Designing a nanobody against a BrnT family toxin

The target is a BrnT family toxin from an Omnitrophica bacterium.

Target sequence: MRIKGFDWNRWNIEHIDRHSVTPQEVEEACYNQPISRKTKNGLYIVYGQTDAGRYLFIVVRYNPQGIVYVITARIMTKKEQIYYHKRR

Starting nanobody, numbered sequentially along the chain: QVQLQESGGGLVQPGGSLRLSCAASGSTDGISAMGWYRQDPGKGRELVALITRSGSLYYAGSVKGRFTISRDNAKNTVYLEMSSLKPEDTAVYYCNAFQRIDDDDYEEFWGQGTQVTVSS

A model of the two together, with the target as the first chain:
Amino acid sequence: MRIKGFDWNRWNIEHIDRHSVTPQEVEEACYNQPISRKTKNGLYIVYGQTDAGRYLFIVVRYNPQGIVYVITARIMTKKEQIYYHKRR
Amino acid sequence: QVQLQESGGGLVQPGGSLRLSCAASGSTDGISAMGWYRQDPGKGRELVALITRSGSLYYAGSVKGRFTISRDNAKNTVYLEMSSLKPEDTAVYYCNAFQRIDDDDYEEFWGQGTQVTVSS
């Protein structure tokens, strides 16, 4: 998956704010050695770290132009961090 | 139940600066984000900058480094400091408040808009 940009609006920005995640942190995590996988619903999960080292679990809708719509973002669980380290 | 009053628009030369203000009044509890949109004639509204209740900031790529959004909680007022203005920043600028009613419901409010014109 090649991300060229992000579709941010007031809904998804406010949503991730409830998880104490900022749009900048999502973008950092998506460009900093990310691992992605496709879900059965055609969405993508992106695992990555922010510049400050926070481990983010990010769900996006990907389009052919490379613009992603961020559906949600939160801190990884410990199991997800182990997964991330094994595969990056 | 939320009224937004915008001010600060005007005519400015390229490279100039403006400060937009948006004062919120009424039932302002539950406002979880406030921000600025802009609209060119014949186009939809574009998100320019947003500040959340927690203080998280967002800027559109076209304004990053030139615009700064801030909030004065004592005055329920959000500001947009606009610098290094370009002709393509010419638009009507709208203030928006995003109010969460409960976990799955929200309401939003718009100001009337203020014109910003960047021209020689």

All structures and changes in binding described here come from computation, not experiment.

Step 1. With the starting nanobody as the template, what does T52→K + R53→D + Y106→V do? Result: Predicted binding is far weaker, and no reliable complex emerges. In CDR2, T52 hydrogen-bonds to target D17 while R53 only grazes it; in CDR3, Y106 rests against target W11. A lost hydrogen bond, an acid near D17 or the missing ring could each be responsible.

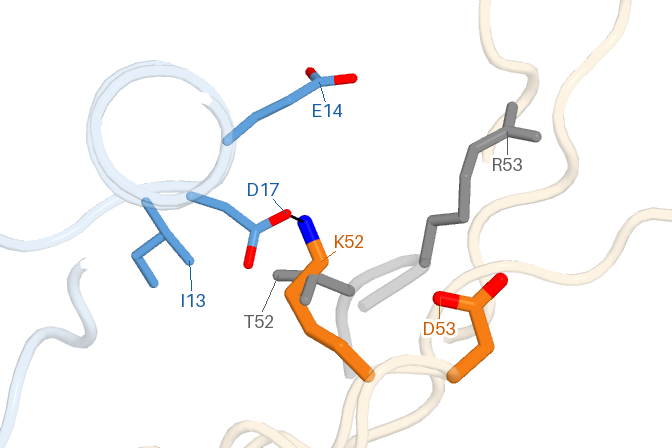
T52→K and R53→D near target I13, E14 and D17, with old side chains gray, new ones orange and target residues blue. The close-ups each come from a single predicted structure, whose polar contacts are dashed; the text counts only contacts that most of the models share.

Step 2. How does L57→W + Y106→S + E108→H fare? Result: It greatly underperforms in silico, with its placement uncertain. The template's L57, in CDR2, just brushes target P23, whereas E108, in CDR3, forms a salt bridge with target R10. Histidine lacks that negative charge and serine offers target W11 little surface, so either could contribute.

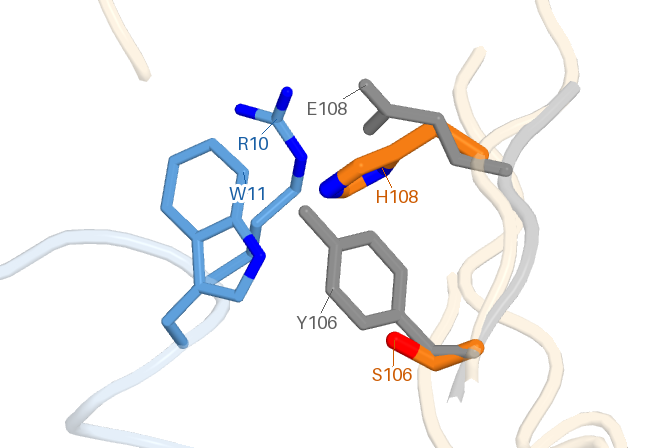
E108→H and Y106→S near target R10 and W11, overlaid on the template's pose.

Step 3. What follows from S32→G + L50→T + E108→M? Result: The modelled interface deteriorates sharply, leaving no trustworthy arrangement. S32, in CDR1, hydrogen-bonds to target E14, and L50, in CDR2, lies against target R10 and I13. The substitutions remove a hydroxyl, some hydrophobic bulk and the acid paired with R10, and their effects cannot be separated.

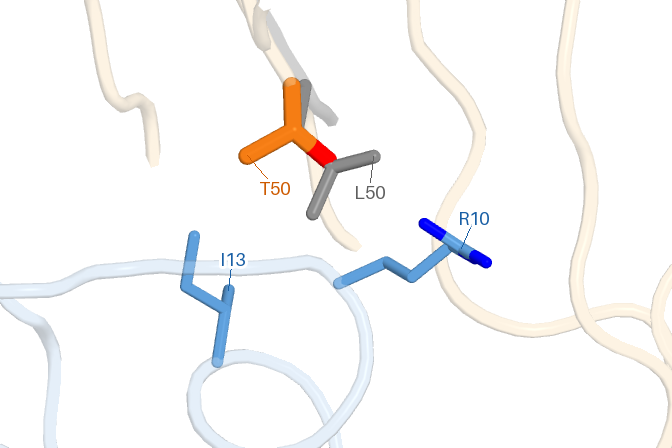
L50→T beside target R10 and I13.

Step 4. What about Y106→L alone? Result: The variant is a poorer predicted binder. Leucine still contacts target W11, but binder S32 no longer packs against target E14 and binder S56 loses its hydrogen bond to target D17. New backbone hydrogen bonds, from binder S54 to D17 and binder D103 to target R18, apparently do not compensate. A flat ring probably suits the tryptophan better.

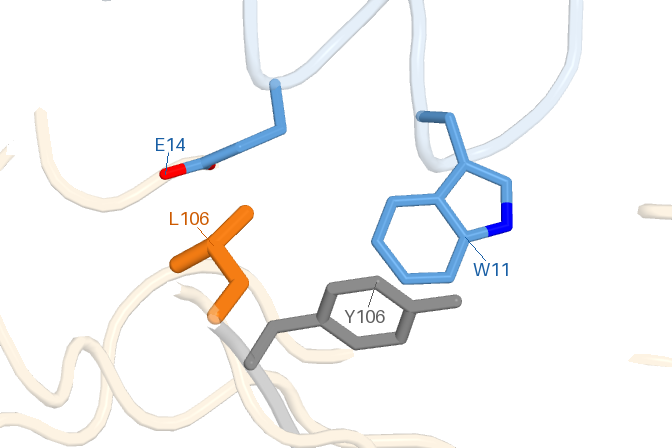
Y106→L beside target W11 and E14.

Step 5. How does D103→E, in CDR3, compare? Result: It is predicted to be harmless, with no real gain, so the template stays. Both acids form a salt bridge with target R18, suggesting that this spot tolerates an extra methylene.

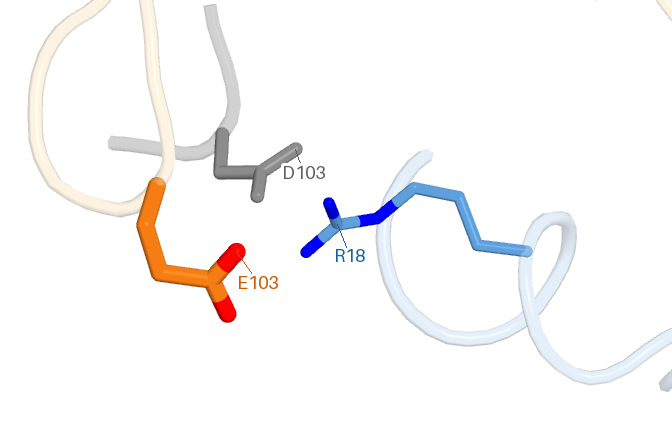
D103→E beside target R18.

Step 6. What is the effect of R100→K, also in CDR3? Result: Predicted binding is much weaker, and the nanobody cannot be placed reliably. R100 forms a salt bridge with target E14 and lies against target R18 despite their like charges. Lysine keeps the charge, so arginine's flat, hydrogen-bonding guanidinium group may be what matters.

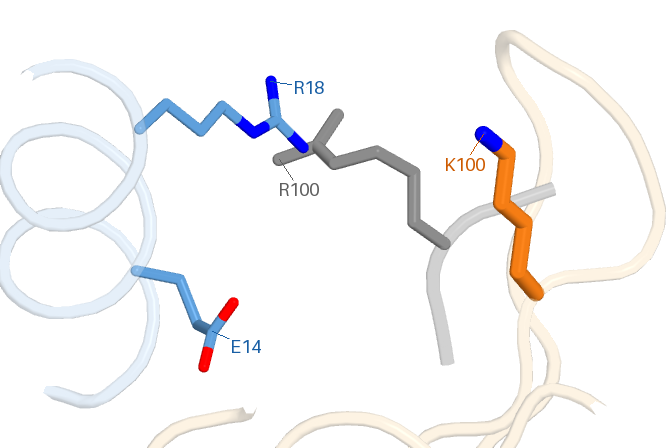
R100→K near target E14 and R18.

Step 7. Where does S54→L + Y58→F + R100→I lead? Result: This is a far poorer predicted binder, without a dependable pose. In the template's CDR2, S54 hydrogen-bonds to target D17 and Y58 covers target W8, I13 and P23. Phenylalanine keeps the ring, so suspicion falls more on the nonpolar side chains now offered to the acidic D17 and E14.

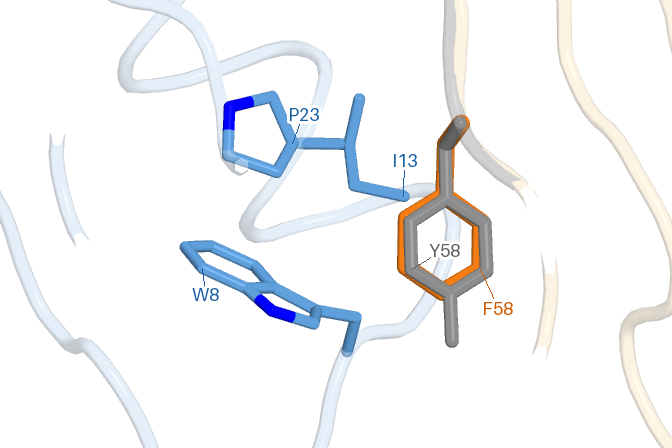
Y58→F near target W8, I13 and P23.

Step 8. What happens with S32→H + Y58→I + N96→Y? Result: The combination is predicted to be very harmful, and the binding mode is unresolved. N96, in CDR3, makes only marginal contact with target R10. Larger side chains there and at binder position 32 might crowd target R10 and E14, while position 58 loses its ring.

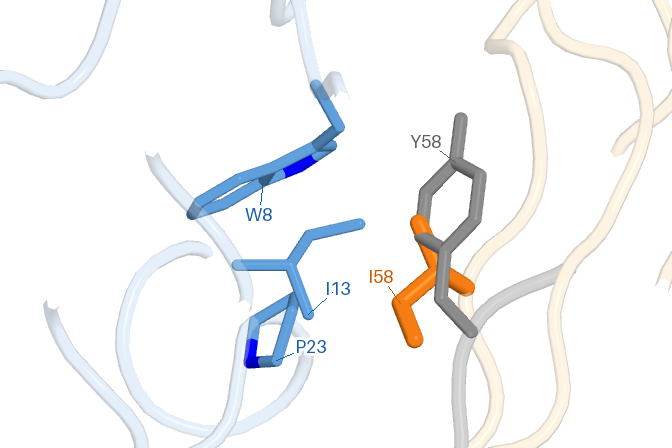
Y58→I near target W8, I13 and P23.

Step 9. How does Y58→L + F98→V + D103→Q perform? Result: It underperforms in silico. L58 keeps target W8 but loses I13 and P23. In CDR3, F98 touches target R10, W11 and E14, whereas valine misses E14. Q103 trades the salt bridge with target R18 for a backbone hydrogen bond. Binder Y106 gains contact with E14 and T52 with I13, seemingly too little to offset these losses.

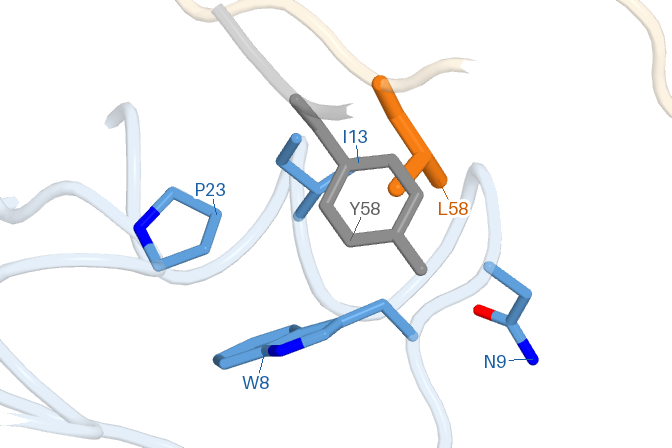
Y58→L near target W8, N9, I13 and P23.

Step 10. What does Y58→M do by itself? Result: Predicted binding is far weaker, with no convincing complex. Methionine is hydrophobic but flexible, and probably cannot replace a broad ring spanning target W8, I13 and P23.

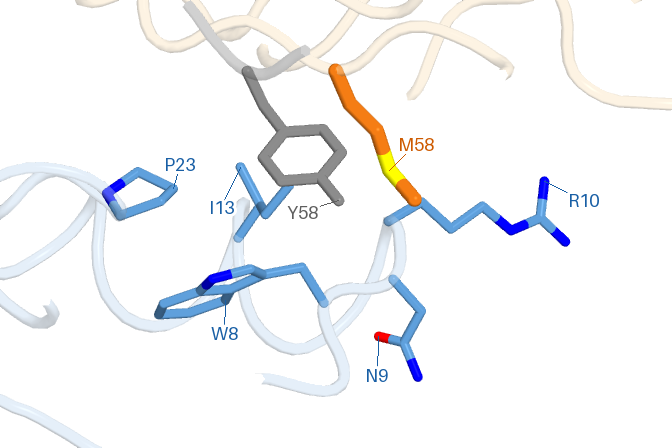
Y58→M near target W8, N9, R10, I13 and P23.

Step 11. And T52→K + Y58→W + N96→T? Result: The modelled interface deteriorates severely, and its geometry is uncertain. Tryptophan may be too large for the patch around target I13. However, T52→K again removes a hydroxyl bonded to target D17, and binder position 96 changes beside target R10, so no single cause is established.

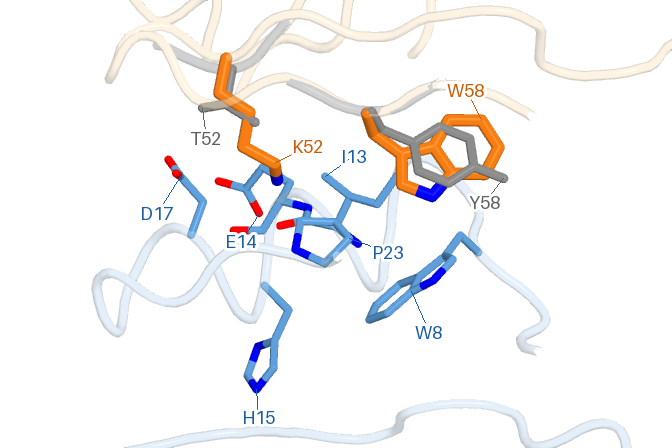
Y58→W and T52→K near target W8, I13, E14, H15, D17 and P23, overlaid on the template's pose.

Step 12. How does Y58→I fare on its own? Result: It is a much poorer predicted binder, again with no reliable placement, and could alone account for step 8. Isoleucine probably covers too little of target W8, I13 and P23. The contacts do not explain why the leucine variant in step 9 holds its pose.

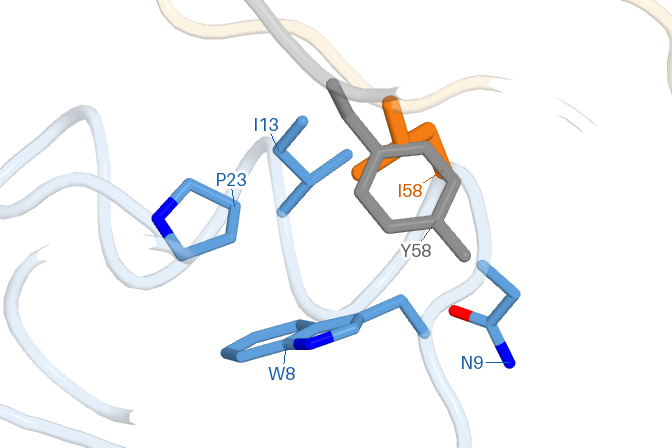
Y58→I near target W8, N9, I13 and P23.

Step 13. What comes of S54→H + D103→E + Y106→F? Result: The variant outperforms in silico and becomes the template. H54 keeps the hydrogen bond to target D17 and adds packing against it, although binder S56 loses its own bond there. F106 still meets target W11, while E103 only skims target R18. Since D103→E alone is neutral, the gain plausibly involves the histidine, the phenylalanine or both.

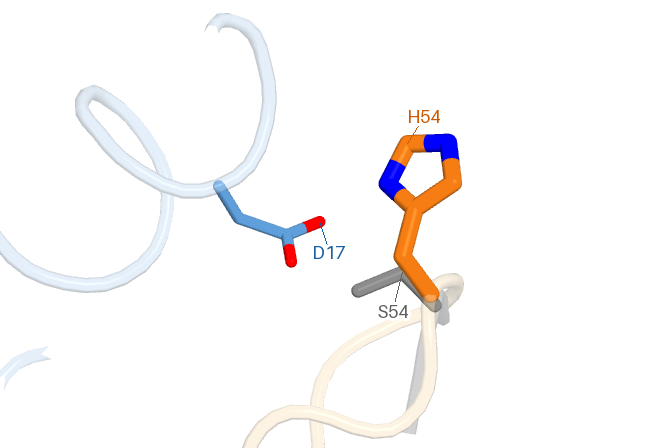
S54→H beside target D17.

Step 14. On this template, what does Y58→F + F98→L + R100→H do? Result: Predicted binding is weaker. F58 and L98 retain their predecessors' target partners. H100 rests against target R18 and hydrogen-bonds to target E14, but the salt bridge is gone. That loss may outweigh new packing on E14 by binder A33 and F106, though it is not tested separately.

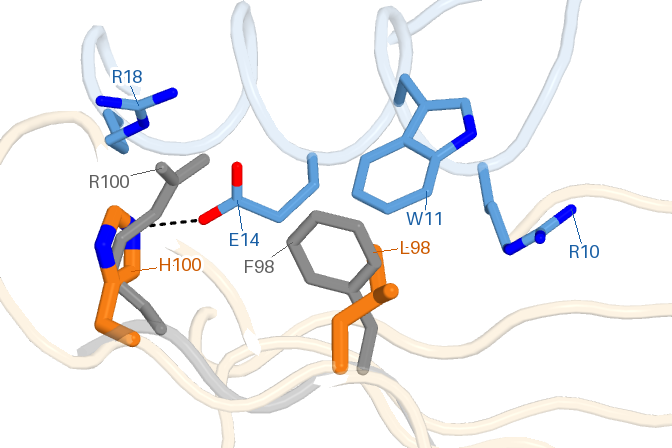
F98→L and R100→H near target R10, W11, E14 and R18.

Step 15. How about A33→L + R53→K + D104→S? Result: The modelled interface improves, and all three substitutions enter the template. In CDR1, A33 has no consistent target contact, whereas leucine reaches target R10 and E14, perhaps filling space along their aliphatic stems. K53 still only grazes target D17, and CDR3 position 104 stays clear of the target. Framework L47 loses contact with target N9. Leucine is the likeliest contributor, though unproven.

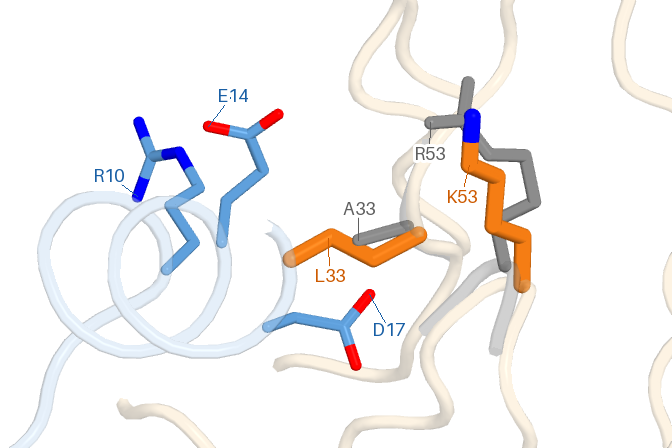
A33→L and R53→K near target R10, E14 and D17.

Step 16. What does E108→D do? Result: It is predicted to be helpful and is kept. Aspartate gives up glutamate's packing against target R10 but preserves the salt bridge. Meanwhile binder R100 regains contact with target R18, and F106 reaches target E14. The shorter acid may let CDR3 settle more closely.

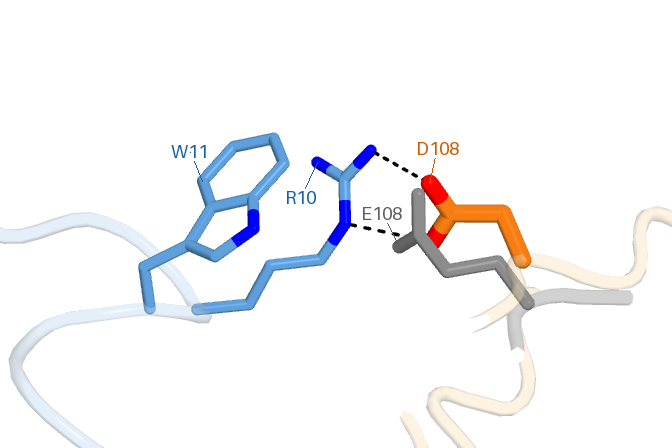
E108→D near target R10 and W11.

The best design overall is the one from step 16, carrying A33→L + R53→K + S54→H + D103→E + D104→S + Y106→F + E108→D. It is a far better predicted binder than the starting nanobody, with a confidently modelled interface.

Final sequence: QVQLQESGGGLVQPGGSLRLSCAASGSTDGISLMGWYRQDPGKGRELVALITKHGSLYYAGSVKGRFTISRDNAKNTVYLEMSSLKPEDTAVYYCNAFQRIDESDFEDFWGQGTQVTVSS

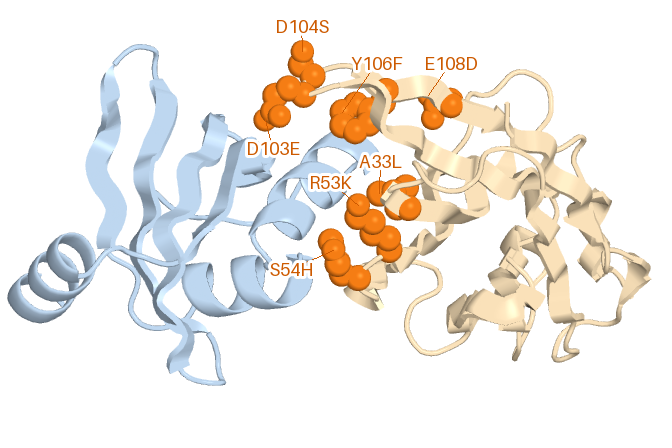
The final complex, with the target pale blue, the binder pale orange and side chains that differ from the start as orange spheres.

The predictions favor a binder that complements the charges on the target's R10–R18 helical stretch and covers the nonpolar surfaces around them. Target R10 takes an acid at binder position 108, preferably aspartate, and a hydrogen bond from framework Y37. Target E14 pairs with R100 and the S32 hydroxyl, and target R18 with either acid at 103. Target D17 receives hydrogen bonds from T52 and H54.

For packing, the predictions favor tyrosine at binder position 58 over target W8, I13 and P23, and rings at 98 and 106 against target W11. Binder L33 and L50 add cover along target R10. Avoid non-aromatic replacements at 58 or 106 and lysine at 100. Removing the acid at 108 or the hydrogen-bonding groups facing D17 also looks unfavorable, though that evidence comes only from combined substitutions.